A binder for the DUF4352 domain-containing protein from Winogradskyella faced a mixed surface. The site's strands and loops placed charged lysines and small polar residues beside aromatic rings, and covering such a surface means replacing the water around its polar groups with suitable partners.

Target sequence: MKYIFIVIFLFPLTISSQEKYERKFYELSERIDFKIISYSKSKMVDVGTTGGGGTVYEKAKKGYKSIFIWFKIKNKTDEKIVFDLRQFQVVDEDLNVYDAYLCAGNGLNMNDCENYEFKIKPNKGRQARIYFQPQIPKETKLKYLRVKGNDLIEF

Starting minibinder, 93 residues: DDRIEVKIVDEEREDDKIIVDLELNENGKKHTLRVTLDLDTLDVNAEFLDGSSYPIEVSAIDDDDKILIEVSVKLPDDEDGDPFFFNFWLDKD

Backbone model:
């Protein structure tokens, strides 16, 4: 009498790096944590400030909205760091990708993200606002935050 | 393209609350909005001071030494009905 017993030991074969959005710090690396403080699709784009401290908003294209996110980026090291905010991308439900283009660290001065040096003091967190481009159709939902090519957070 | 300017025109701080008056300037048409934040509960409310009754939604997000105030106002000249959304930081201190 011959029979073969195959015991399949089922390990969890999938370790998801993808998490649902929560307002908490996520580990990006040994050096950096990040938090999504707030995110929105906005009909209006912050295009700058006046000399009296007023903020000017311009309307997005008809039928479209601008994606923006307030992040907090935490430097876990004893050294000052420069963080590249362009590491963040947004992905919509149709898998279109949106790139960081307007960045602000202190809330008043909008910068082209390509040339913006986002500095964070040792052991400190710093708020950053990012607008993403292009504008999204107003009915289209956000799906992921992508960081360095990985879809880390599901909205 | 329509523009709106938002400016803090007054801020009063008491032990348990912050009161901020904002001027919304829509192409010369001005509205004054008062936001009141309770520092103990983080309850927040907003009202127009100029007699306007446009719908407002407001919320407060606590982030350590700062609070993000988010405001949504349904202004009358918006043809597609989407609210004007803006936000600003208040230092707790």
């Amino acid at each position: 009498m011959k029979y073969i017993f195959i015991v399949i030991f089922l390990f969890p074969l999938t370790i998801s790096s993808q998490e649902k959005y929560e307002r908490k710090f996520y580990e990006l690396s040994e050096r950096i944590d990040f938090k999504i403080i707030s995110y929105s699709k906005s009909k209006m784009v912050d295009v700058g400030t006046t000399g009296g401290g007023g903020t000017v908003y311009e309307k997005a294209k008809k039928g479209y909205k601008s994606i923006f996110i307030w992040f907090k980026i935490k430097n876990k090291t004893d050294e000052k760091i420069v963080f590249d905010l362009r590491q963040f991308q947004v992905v919509d439900e149709d898998l279109n990708v949106y790139d960081a283009y307007l960045c602000a660290g202190n809330g008043l001065n909008m910068n082209d993200c390509e040339n913006y040096e986002f500095k964070i003091k040792p052991n400190k967190g710093r708020q950053a606002r990012i607008y993403f481009q292009p504008q999204i159709p107003k009915e289209t939902k956000l799906k992921y935050l992508r960081v360095k090519g990985n879809d880390l957070i599901e909205f | 393209d329509d523009r709106i300017e938002v400016k803090i025109v007054d801020e009063e701080r008491e032990d348990d609350k912050i009161i901020v008056d904002l001027e919304l300037n829509e192409n010369g048409k001005k509205h004054t909005l008062r936001v009141t934040l309770d520092l103990d509960t983080l309850d927040v409310n907003a009202e127009f001071l100029d007699g306007s009754s446009y719908p407002i939604e407001v919320s407060a997000i606590d982030d350590d030494d700062k609070i993000l105030i988010e405001v949504s106002v349904k202004l009358p000249d918006d043809e597609d009905g989407d609210p004007f959304f803006f936000n600003f930081w208040l230092d707790k201190d």

All structures and binding outcomes described here were computed, not measured.

The first trial changed binder Ile4 to Met and Glu5 to Val, and predicted affinity was higher. Both sat in the first strand. Met4 kept the backbone hydrogen bond to target Tyr57 but lost isoleucine's contact with target Met44. Val5 gave up a hydrogen bond to target Thr50 while still resting against that residue and Gly54. Valine's preference for strands may have helped, although neither swap was tested alone. This design became the current lead.

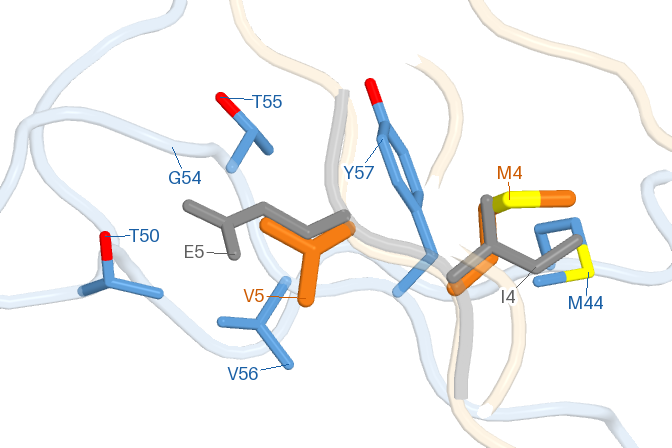
Ile4 to Met and Glu5 to Val, with old side chains gray, new ones orange, and target residues including Met44, Thr50 and Tyr57 blue. Throughout, dashed lines are the polar contacts of just the one model drawn; the text follows the consensus of the predictions, so the two can differ.

Changing binder Asp64 and Asp80, both in loops, to Tyr made predicted affinity far lower. Tyr64 only grazed target Lys72, with which the aspartate had formed a salt bridge. Asp80 had scarcely met the target, whereas Tyr80 lay against its Lys59, Lys61 and Lys62 and added hydrogen bonds. Removing negative charge near so many lysines may have outweighed those gains.

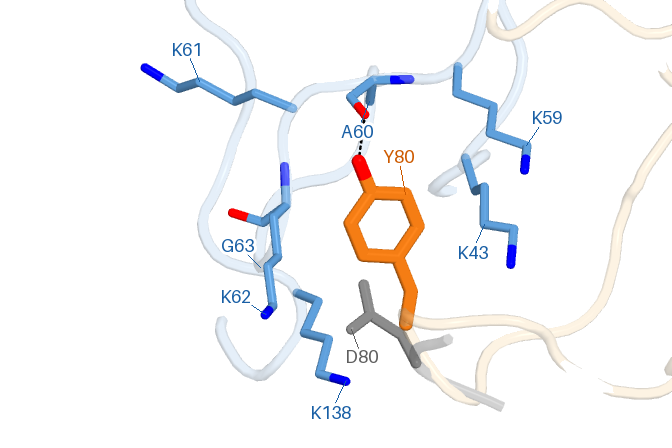
Asp80 to Tyr, with target Lys59, Lys61, Lys62 and Lys138.

With binder Pro83 changed to Lys and Phe85 to Val, predicted affinity came out higher. Proline lacks an amide hydrogen and had only brushed target Lys43, but Lys83 formed a backbone-to-backbone hydrogen bond with it. Val85 kept contact with target Phe68 and shifted from target Ser40 to Ser42, to which its backbone hydrogen-bonded. Together the swaps probably seated the binder's seventh strand better, and both joined the current lead.

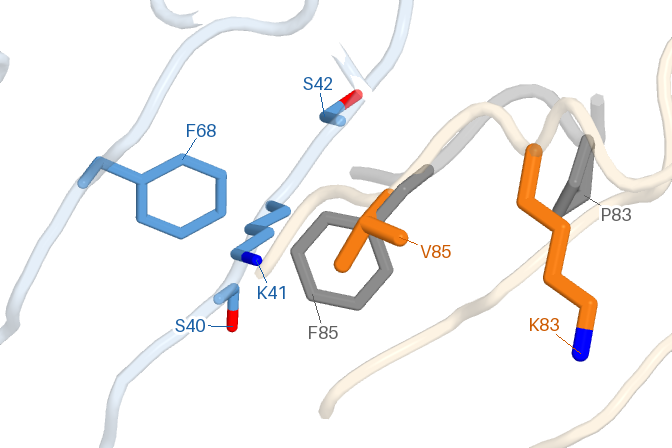
Pro83 to Lys and Phe85 to Val, with target Ser40, Ser42 and Phe68.

The next trial, binder Asn27 to Asp and Asp50 to Ala, left predicted affinity about the same. Neither loop position made lasting contact with the target before or after, and the swaps were not kept.

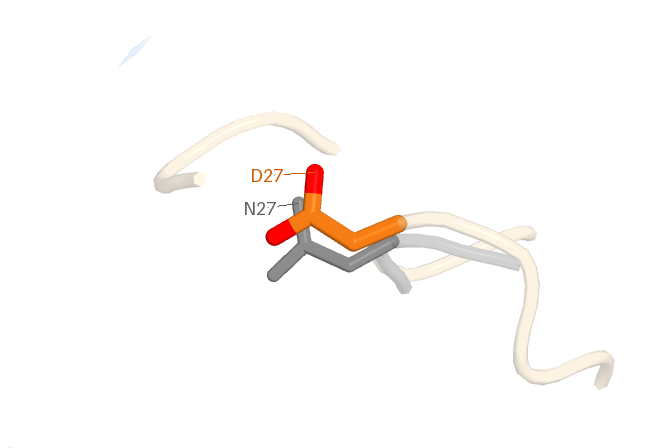
Asn27 to Asp, with no target residue near enough to draw.

Binder Leu22 to Val with Asn87 to Ser gave lower predicted affinity. Position 22, in the second strand, stayed out of the interface. In the seventh strand, Asn87 had rested against target Phe68 and Trp70, and the shorter serine traded that packing for a hydrogen bond to the tryptophan.

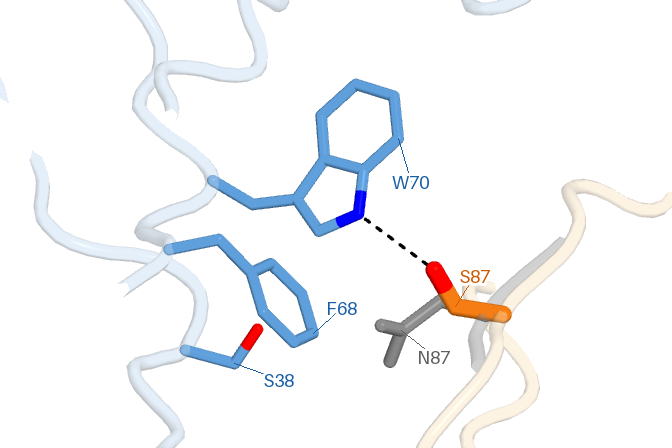
Asn87 to Ser, with target Ser38, Phe68 and Trp70.

When binder Asn87 to Ser was paired instead with Leu49 to Ile, predicted affinity was again lower. Loop position 49 did not engage the target, and Ser87 made the same trade. The repetition pointed to the serine as the likely cause.

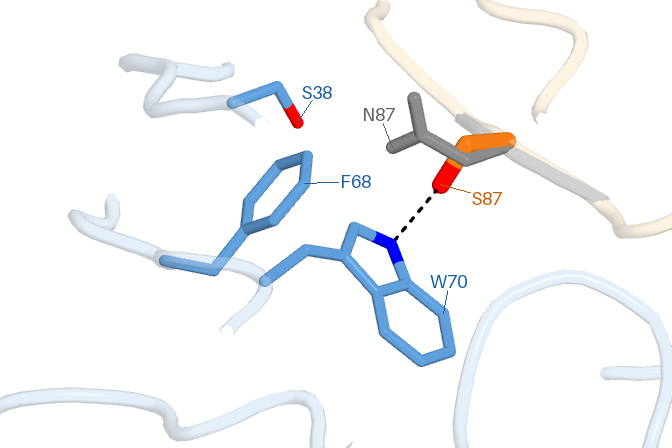
Asn87 to Ser in this second pairing, beside target Ser38, Phe68 and Trp70.

Swapping binder Met4 to Tyr and Phe84 to Leu lowered predicted affinity. Tyr4 kept its backbone bond and gained contact with target Met44. Leu84, in the seventh strand, touched target Met44 and Tyr57 just as phenylalanine had, so the contacts did not explain the decline.

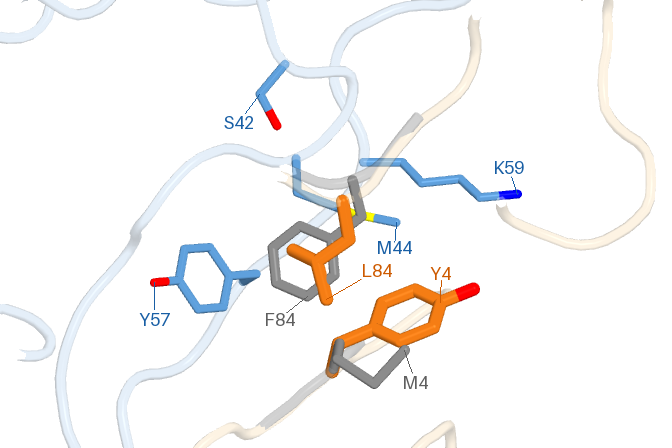
Met4 to Tyr and Phe84 to Leu, with target Met44 and Tyr57.

After binder Asp1 to Ser and Asn25 to Asp, predicted affinity was essentially unchanged. Neither the chain's tip nor this second-strand position held the target. A salt bridge from binder Asp77 to target Lys59 disappeared, suggesting that it mattered little. The current lead stayed as it was.

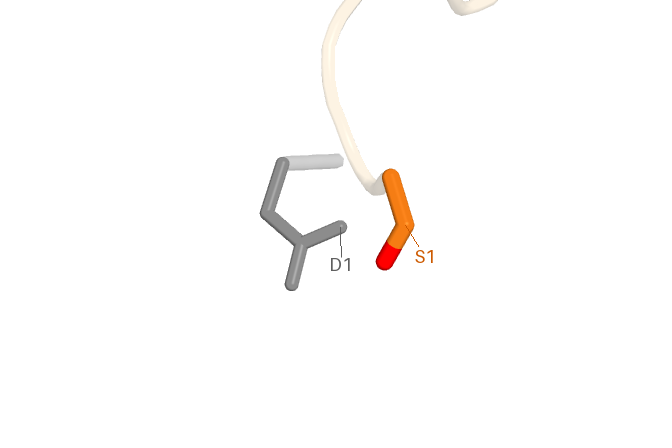
Asp1 to Ser, with no target residue close enough to show.

Binder Asp63 to Phe and Leu75 to Lys sent predicted affinity far lower. From the fifth strand, Asp63 had formed salt bridges with target Lys35 and Lys72 and a hydrogen bond to target Gln127. Phenylalanine leaned on the target's Ile37 and Gln127 but offered the lysines no charge, plausibly a costly exchange. The loop swap at position 75 also removed a contact with target Lys43.

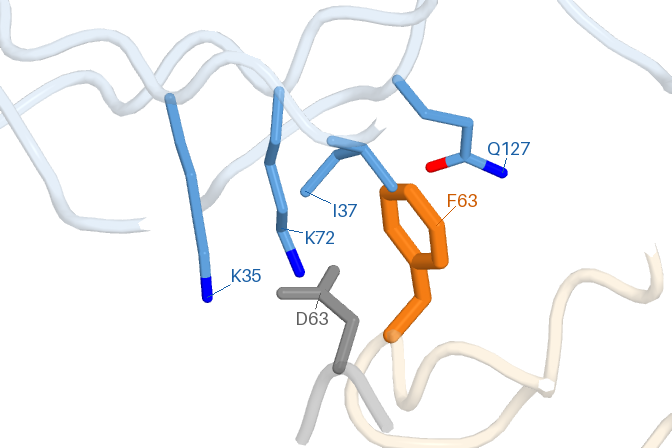
Asp63 to Phe, with target Lys35, Ile37, Lys72 and Gln127.

A trial of binder Asp62 to Glu and Phe86 to Asn produced much lower predicted affinity. Neither acid at position 62 engaged the target. Asn86, in the seventh strand, still touched target Tyr57 and even hydrogen-bonded to it, but a small amide was probably a poor substitute for a ring against that tyrosine.

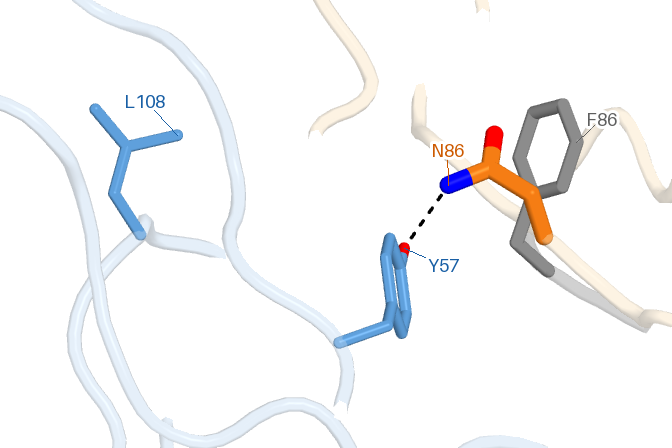
Phe86 to Asn, with target Tyr57 and Leu108.

For binder Lys7 to Thr with Asn87 to Ile, predicted affinity was far lower. Thr7 stayed against target Gly54 but lost lysine's hydrogen bond to the backbone of target Gly52. Ile87 retained contact with target Phe68 but not Trp70. The backbone bond between binder Lys83 and target Lys43 also vanished, so several losses could have contributed.

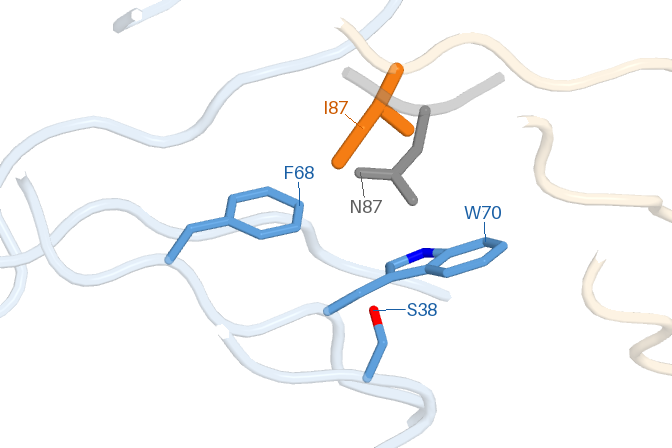
Asn87 to Ile, with target Ser38, Phe68 and Trp70.

Changing binder Arg3 and Phe88 both to Lys resulted in lower predicted affinity. Lys3 preserved the first strand's salt bridge to target Glu58 but no longer lay against target Val56. Lys88, in the seventh strand, lost phenylalanine's contact with target Leu108. Reduced nonpolar packing was a plausible cost at both sites.

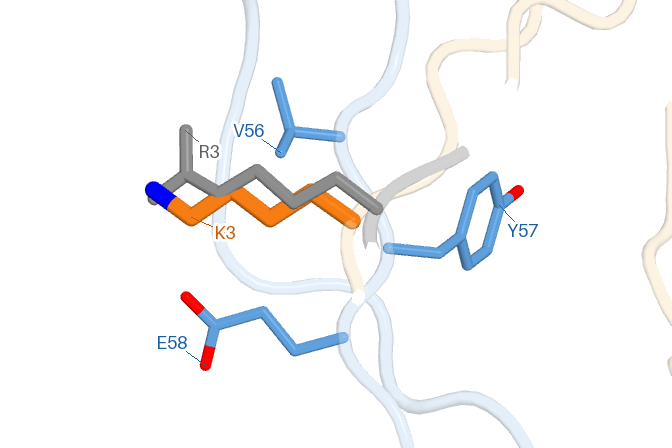
Arg3 to Lys, with target Val56, Tyr57 and Glu58.

Binder Asp2 to Asn and Asn87 to Trp left predicted affinity much lower. Asn2, just before the first strand, added a backbone hydrogen bond to its contact with target Lys59. Trp87 reached target Arg129 as well as Phe68 and Trp70. These gains did not account for the result, though the bulky ring may have fitted poorly.

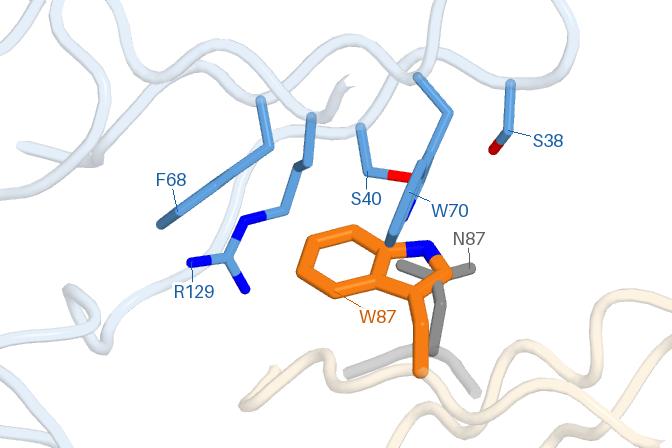
Asn87 to Trp, with target Phe68, Trp70 and Arg129.

Combining binder Asp62 to Leu with Phe84 to Tyr lowered predicted affinity. Position 62, in the fifth strand, remained clear of the target. Tyr84 kept target Met44 but left target Tyr57 for Lys43 and Lys59, hydrogen-bonding to the latter. Its hydroxyl may have drawn the ring from a better position.

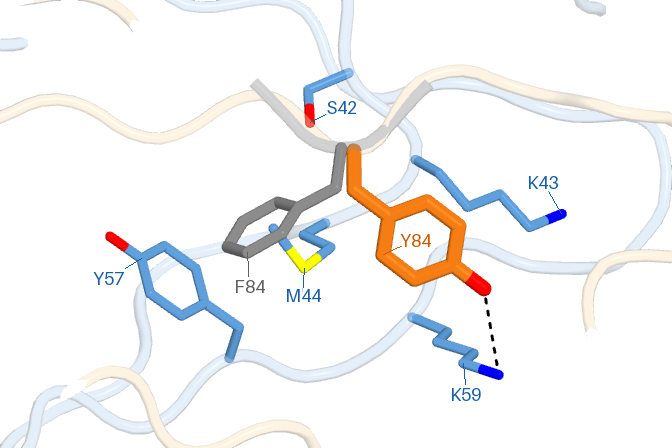
Phe84 to Tyr, with target Lys43, Met44, Tyr57 and Lys59.

With binder Val6 changed to Phe and Phe84 to Lys, predicted affinity was lower than for the current lead. Phe6 preserved the first strand's backbone bond to target Thr55 and its contact with target Tyr57. Lys84 still touched target Met44, but lost the tyrosine and placed a positive charge near target Lys59, where repulsion was likely.

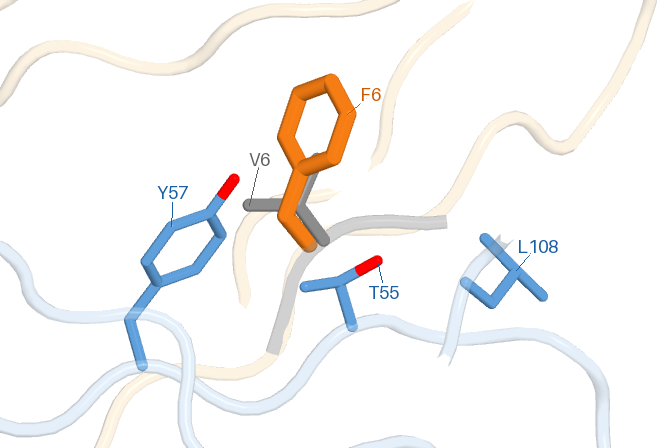
Val6 to Phe, with target Thr55, Tyr57 and Leu108.

Binder Ile61 to His with Val85 to Ile made predicted affinity far lower. His61, in the fifth strand, still met target Arg23. Ile85 kept the hydrogen bond to target Ser42 and the contact with target Phe68, while its packing moved from target Ser42 to Ser40. Such modest changes left the large drop unexplained.

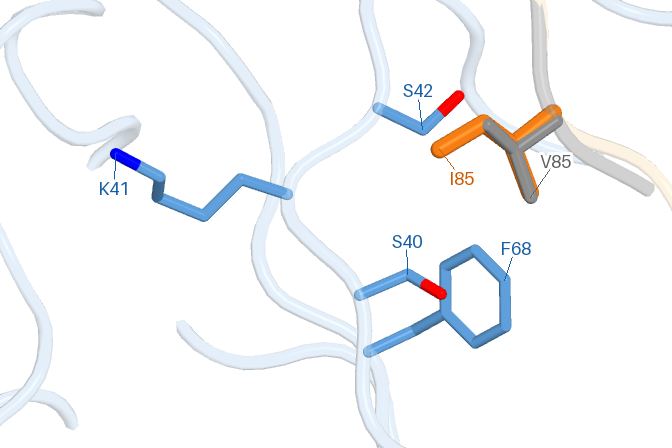
Val85 to Ile, with target Ser40, Ser42 and Phe68.

The best design overall carried Ile4 to Met, Glu5 to Val, Pro83 to Lys and Phe85 to Val. Its predicted affinity was higher than that of the starting design, and its interface was modelled with confidence.

Final sequence: DDRMVVKIVDEEREDDKIIVDLELNENGKKHTLRVTLDLDTLDVNAEFLDGSSYPIEVSAIDDDDKILIEVSVKLPDDEDGDKFVFNFWLDKD

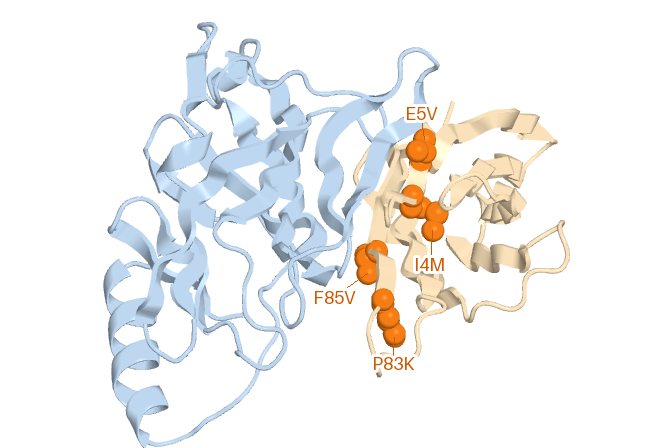
The final complex, with the target pale blue, the binder pale orange and the side chains that differ from the start as orange spheres.

The predictions favored a binder whose first and seventh strands hydrogen-bonded to the target through the backbone at positions 4, 6, 83 and 85, with Met4, Val5, Val85 and lysine rather than proline at 83. They favored phenylalanines at 84, 86 and 88 against the target's Met44, Tyr57 and Leu108, and a medium-sized asparagine at 87 against its Phe68 and Trp70. Around these, the preferred design kept acids at 63 and 64 facing target lysines, and arginine at 3 facing target Glu58. Since swaps came in pairs, each preference remained an inference. The changes to avoid, by these predictions, were removing those acids, replacing the phenylalanines with polar or charged residues, and substituting position 87, even when new contacts appeared.